Q: What surface of the target does the binder cover?

A: The target is large ribosomal subunit protein bL9 from Syntrophotalea carbinolica, or possibly one domain of it. The helical minibinder covers strands and loops near its N-terminus, one face of a long helix, and a loop near its C-terminus. All structures and binding changes here are computed, with no measurement to confirm them.

Q: The target's sequence is: MDIILMENVDGLGQIGDLVKVKPGYARNFLIPQKFAVEANTRNIKELEHQKRQLEHKAQKVLQASEVVKAQIEKVTCEFALRAGDDGKLFGSVTSMEIQAKLAESGVEVDRKKIQLDEPIKALGEYEVAVKLPAGILATVKVAVTALD

The starting binder is: SEEELYEEFEEEAEELDEEEAEIARRLLEKVEEYAEEGNIEAAEIVEGIFGILAERTGNEVFAFAGMLASKIRKARQ

Here is the predicted structure of the unmutated complex.
């Protein structure tokens, strides 16, 4: 009986291997434990249906993330804050403030997905990455200017 | 192009953790190996394994990787 492994199985092979085994071993152990799938035409059709459903969902998530990325990349988060003569802020800009500015522009993102290692403490222009679903990274522009 | 599809696959694999990325790369290798041997049935089953892994792990990156692996195989047919 031909099977394809879904996990590394000691003494049998690695994930993705096509292996011939005794039918009893496959039907009573490997397949029920989800360590393998049967390599036949019927199983191919069942897997293809499941694959198409998941690919459709994945494509929808990707499309939604690309839309959000485009929205984020059109926004400049502008902060006018008090600063000293050397350009250092009396306060800082954190991921919370960036989240709030994005929300004002109609973009809702999780604060934890905003990749800001340290609060911004100086005037200038910054590019901050935002992690989105489907492994998409967006870049938001942050502009910090002196308050008049 | 086929080269662009390989680049997209690697980008998706890099979004997985190290162990999952190695699994994804190995599965792509098996898809290509079986397709080159003329065993399209085995290649298609391996493509379906990406979808099963996406569901089991809750990580839809596997589904994207599987979609790209299928496109790579079909581009070579």

In the first round, how does the binder fare with G48T and I49L?

A: G48 only grazes the target's L47, and I49 rests on its M6. The pair is predicted to strengthen binding greatly, and both changes are kept. T48 packs against the target's Q50 and K51, probably filling space that glycine leaves empty, while L49 stays on M6. Their separate contributions are unknown.

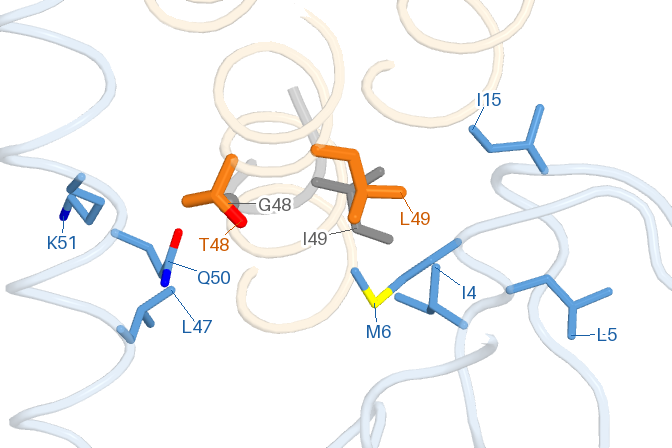
Binder changes I49L and G48T near the target's M6, Q50 and K51, with old side chains gray, new ones orange and target residues blue. These views use one predicted model apiece and draw its polar contacts as dashes; some don't hold up in repeat predictions, and the text doesn't count them.

Q: What about E44V with L49D?

A: In the best design so far, E44 forms a salt bridge with the target's K51, and L49 contacts its M6. Computed binding drops sharply, with no reliable pose. Losing a charge pair and putting a carboxylate on a hydrophobic patch could both be costly.

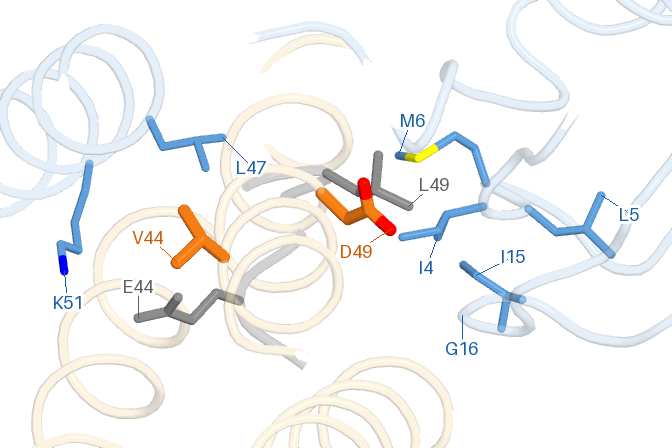
L49D and E44V beside the target's M6 and K51.

Q: And E41G with M67Y?

A: E41 brushes the target's A39, N40 and T41, and M67 lies on its A58. Predicted binding is essentially unchanged, so neither is adopted. G41 skims T41 and Y67 still covers A58, so the ring seems to add little.

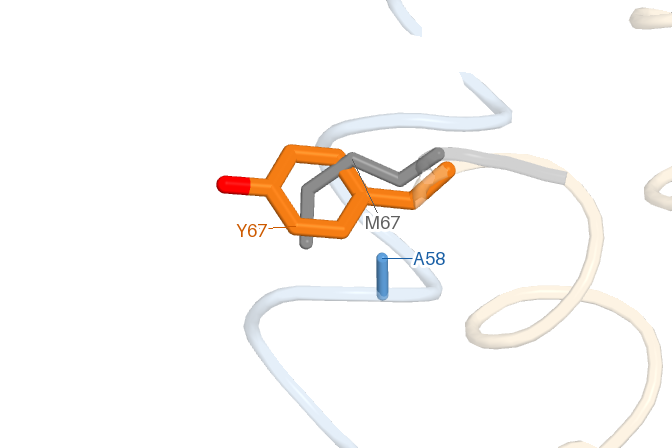
M67Y beside the target's A58.

Q: What do L27M and E60P do?

A: L27 sits against the target's I15, and E60 against its K57. Together they are predicted to weaken binding greatly, leaving the placement uncertain. Proline lacks a backbone NH and may disturb the binder's fourth helix, though methionine could also contribute.

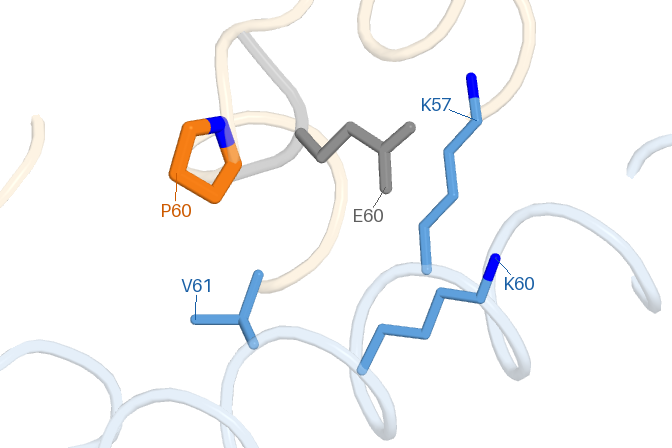
E60P near the target's K57, K60 and V61.

Q: How about E12Y and I45L?

A: E12 touches the target's P133 and hydrogen-bonds to the backbone of A134 and G135, while I45 packs on the target's I4 and A39. Computed binding goes far down, and no dependable pose emerges. Tyrosine may not reproduce those bonds, and leucine's different branching may fit poorly.

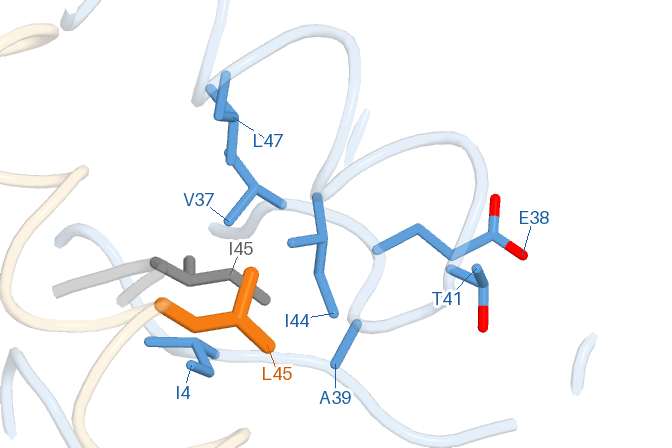
I45L near the target's I4 and A39.

Q: What happens with I52F and A63L?

A: I52 meets the target's M6, and A63 its K57 and A58. Computed binding holds about level, and neither is kept. F52 remains on M6 and L63 also reaches the target's L54, but backbone hydrogen bonds from the binder's E12 and R56 are lost. There appears to be room for bulk, without net benefit.

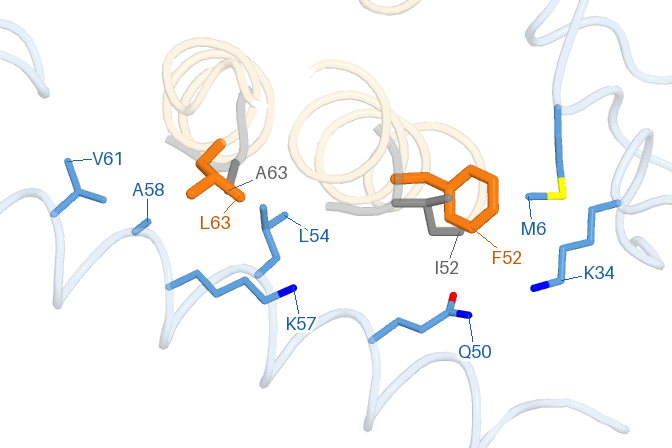
A63L and I52F with the target's M6, L54, K57 and A58.

Q: And N39S with R56N?

A: N39 hardly reaches the target's L18. R56 makes a salt bridge with the target's E7 and hydrogen-bonds to the backbone of its M6 and K34. The pair is predicted to weaken binding severely, with no trustworthy pose. Short, neutral asparagine probably cannot replace arginine's network.

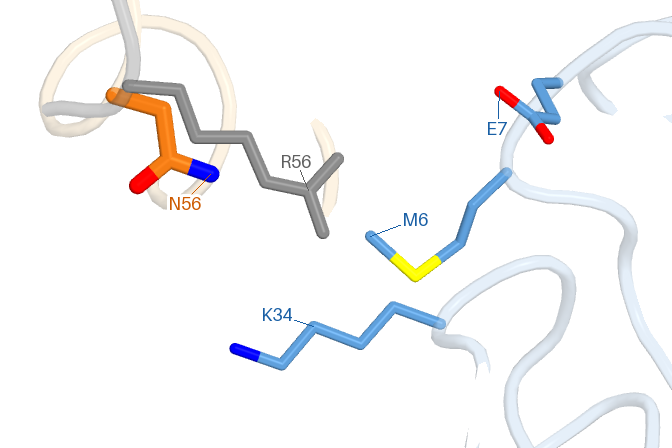
R56N near the target's M6, E7 and K34.

Q: What of T48I and F50L?

A: T48 rests on the target's Q50 and K51, and F50 grazes its L54. Computed binding falls steeply, and the pose becomes doubtful. Isoleucine may crowd the site, or losing the phenylalanine ring may unsettle the binder's own packing.

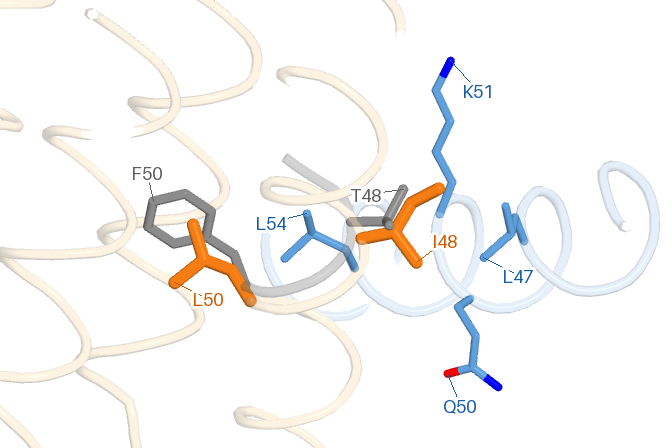
T48I and F50L facing the target's Q50, K51 and L54.

Q: How do E12R and Y34F fare?

A: E12 holds the target's P133 to G135 loop. Y34 lies on the target's L18 and hydrogen-bonds to the backbone of G16 and L18. A large drop in computed binding follows, without a credible pose. Charge reversal and loss of the tyrosine hydroxyl may each break backbone bonds.

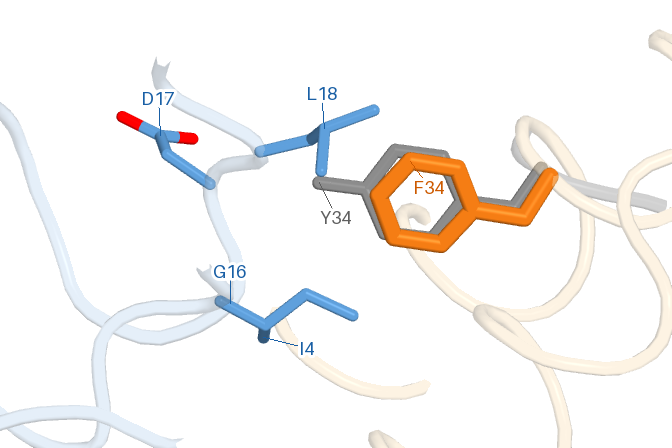
Y34F beside the target's G16, D17 and L18.

Q: What about K30G with A42I?

A: K30 touches the target's G16 and pairs with its D17, while A42 skims its I4 and A39. These changes are predicted to weaken binding greatly, and the placement is unresolved. Glycine removes the charge and may loosen the helix, and isoleucine may be too bulky.

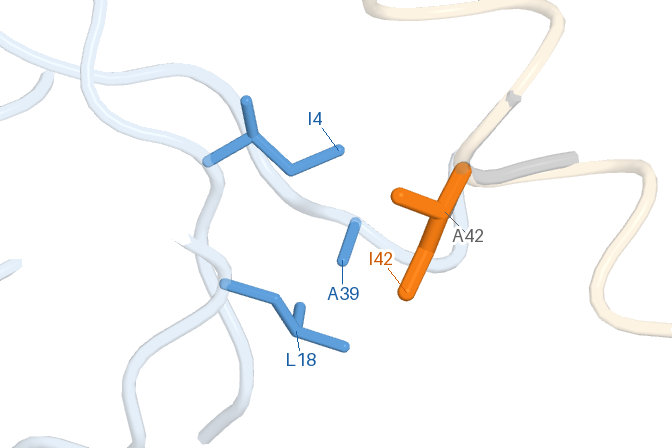
A42I laid onto the earlier design's pose, near the target's I4, L18 and A39.

Q: And E41D with E60D?

A: E41 lightly touches the target's A39 to T41, and E60 leans on its K57. Computed binding goes down a long way. D41 just reaches A39, D60 only brushes K57 and its neighbours, and the binder's V61 leaves the target's P133. Aspartate's shorter reach and poorer helix formation may be responsible.

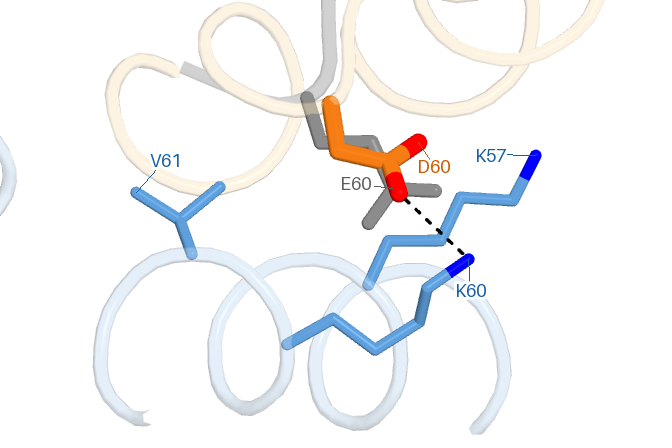
E60D near the target's K57, K60 and V61.

Q: What if E41D comes with A63G?

A: E41 has those same light contacts, and A63 packs against the target's K57 and A58. Predicted binding is again much weaker. D41 grazes the target's N40 and T41, and G63 scarcely meets its L54 and A58. Losing the methyl group may cost packing, but E41D is common to both rounds and is also suspect.

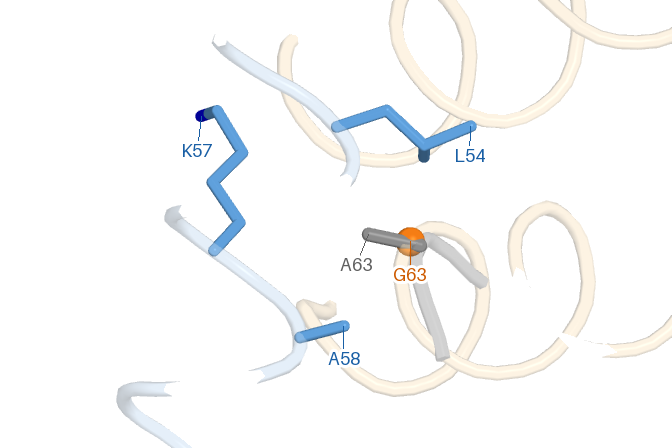
A63G near the target's L54, K57 and A58.

Q: What do R26S and E44L do?

A: R26 hydrogen-bonds to the target's Q14 and I15 backbone and pairs with its D17, while E44 pairs with its K51. Computed binding goes down. S26 makes no lasting contact, and L44 packs on the target's L47 and K51. That packing apparently cannot repay the lost polar interactions.

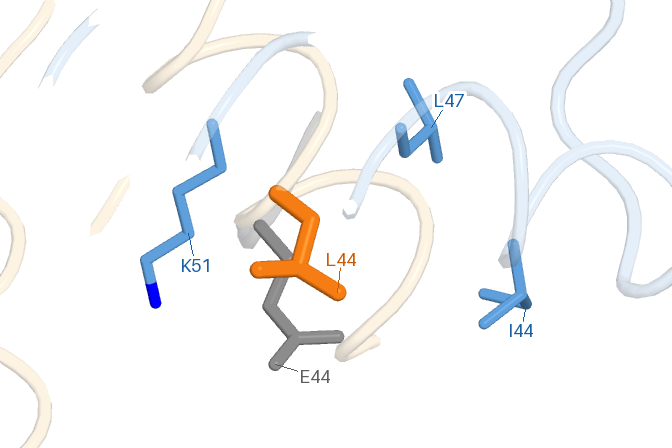
E44L near the target's I44, L47 and K51.

Q: How about I52M and V61S?

A: I52 contacts the target's M6, and the binder's V61 its P133. The pair is predicted to strengthen binding, and both changes carry forward. M52 stays on M6, while S61 barely meets P133. Flexible methionine may fit better, but the contacts do not explain the gain.

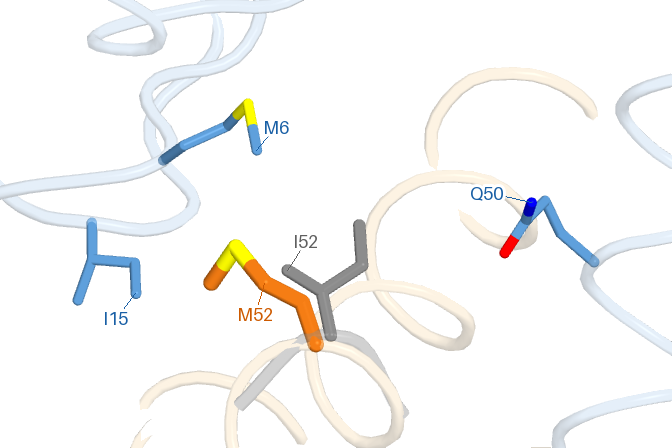
I52M near the target's M6, I15 and Q50.

Q: And I23K with T48A?

A: I23 skims the target's I15, and T48 sits on its Q50 and K51. Computed binding declines sharply. K23 packs on I15 and pairs with the target's E7, but A48 only grazes its L47 and Q50, and the binder's E44 loses its bridge to K51. Alanine, like glycine, may underfill this site.

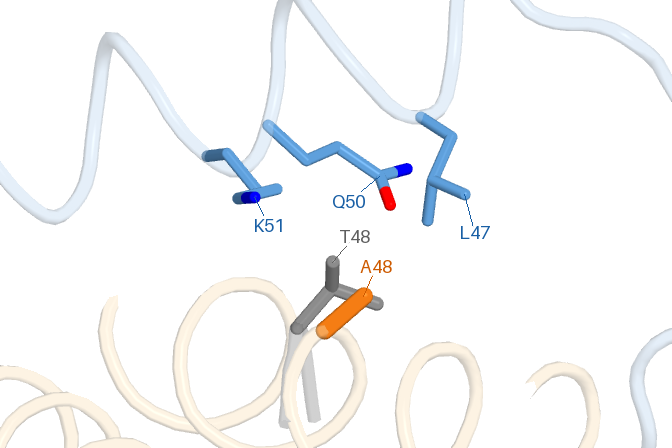
T48A facing the target's L47, Q50 and K51.

Q: What happens with E15M and K30R?

A: E15 pairs with the target's K113 and touches its P133, and K30 pairs with its D17. Computed binding goes up, so both join the best design so far. M15 packs against the target's K113, L132 and P133, while R30 keeps the salt bridge and rests on G16. Broader nonpolar contact plausibly outweighs the lost charge pair, though either change could be responsible.

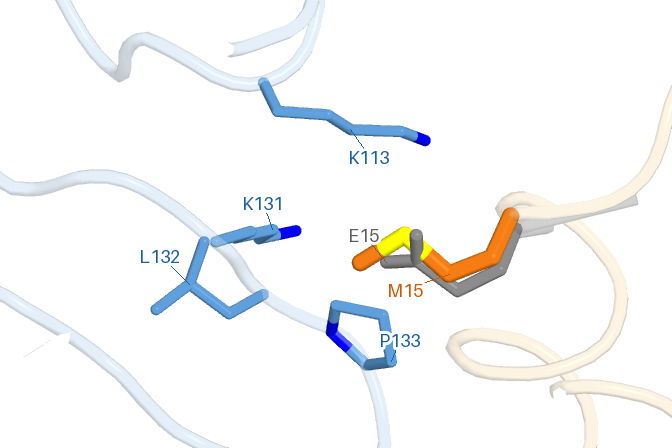
E15M among the target's K113, L132 and P133.

Q: What about R26N and S61D?

A: R26 packs against and hydrogen-bonds to the target's Q14, and S61 brushes its P133. This combination is predicted to weaken binding. D61 now packs on P133, but N26 hardly reaches Q14. As with serine, position 26 may be left too short.

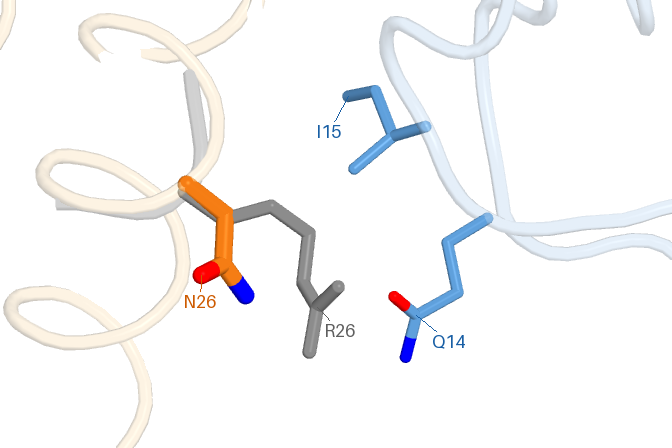
R26N beside the target's Q14 and I15.

Q: And L49N with M52L?

A: L49 lies loosely over the target's I4 to M6, I15 and G16, and M52 rests on M6. Computed binding decreases. N49 meets the target's I4, A39 and N40, bonding to the N40 backbone, while L52 leaves M6 and grazes E38 and N40. The binder seems to shift, losing its L27 and I45 contacts with the target's I15 and I4.

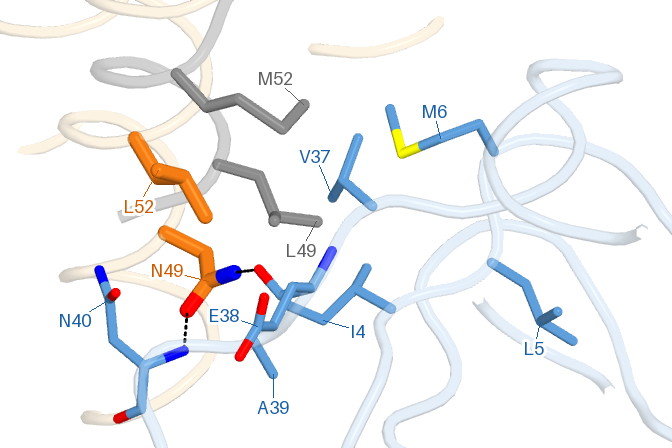
L49N and M52L near the target's I4, M6, A39 and N40.

Q: How do E44D and F50L fare?

A: E44 packs and pairs with the target's K51, and F50 skims its L54. The pair is predicted to weaken binding. D44 keeps the bridge and adds contact with the target's L47, while L50 has no stable target contact. Both rounds containing F50L lose ground, hinting that the ring matters, though it is never changed alone.

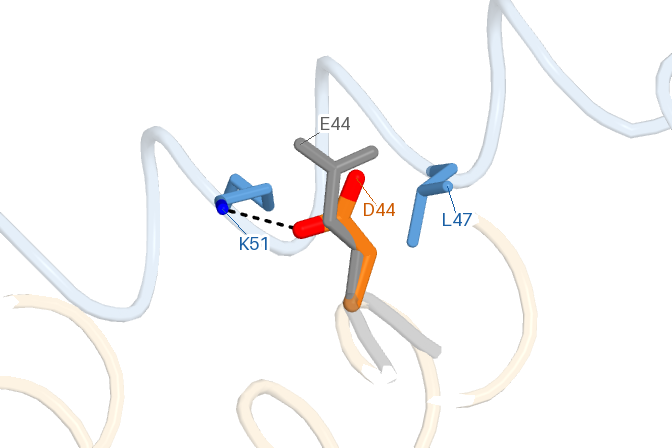
E44D beside the target's L47 and K51.

Q: Which design is best overall?

A: It combines E15M, K30R, G48T, I49L, I52M and V61S. Its predicted binding is far stronger than the start's, and its interface is modelled with confidence.

Its sequence is: SEEELYEEFEEEAEMLDEEEAEIARRLLERVEEYAEEGNIEAAEIVETLFGMLAERTGNESFAFAGMLASKIRKARQ

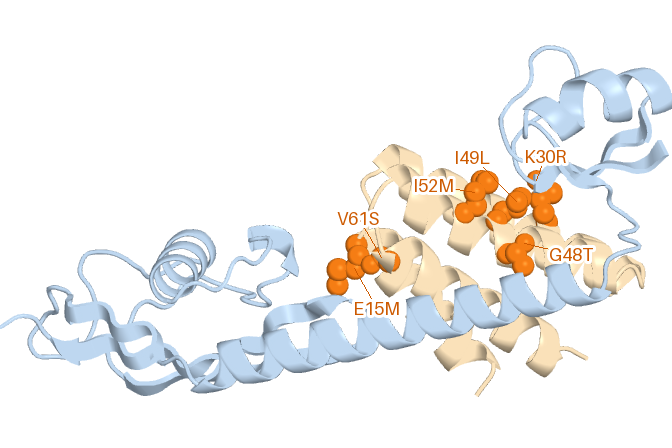
The final complex, with the target pale blue, the binder pale orange and side chains that differ from the start as orange spheres.

Q: What does this target want from a binder?

A: The predictions favor a hydrophobic centre, with binder L27, I45, V46, M52 and L53 covering the target's I4, M6, I15 and A39, and leucine at 49. Along the target's long helix, they favor a modest threonine at 48, glutamate at 44 for its K51, and binder A63 and F64 against its K57 and A58. Binder M15 suits the target's L132 and P133.

Around these, the predictions favor long polar side chains: binder R26, R30 and R56 for the target's Q14, D17 and E7, with binder E12 and Y34 bonding to target backbone. They disfavor shortening those arginines, polar residues at 49, aspartate at 41, losing F50, and proline or glycine at helical contact positions. Because changes come in pairs, each single-position preference remains an inference.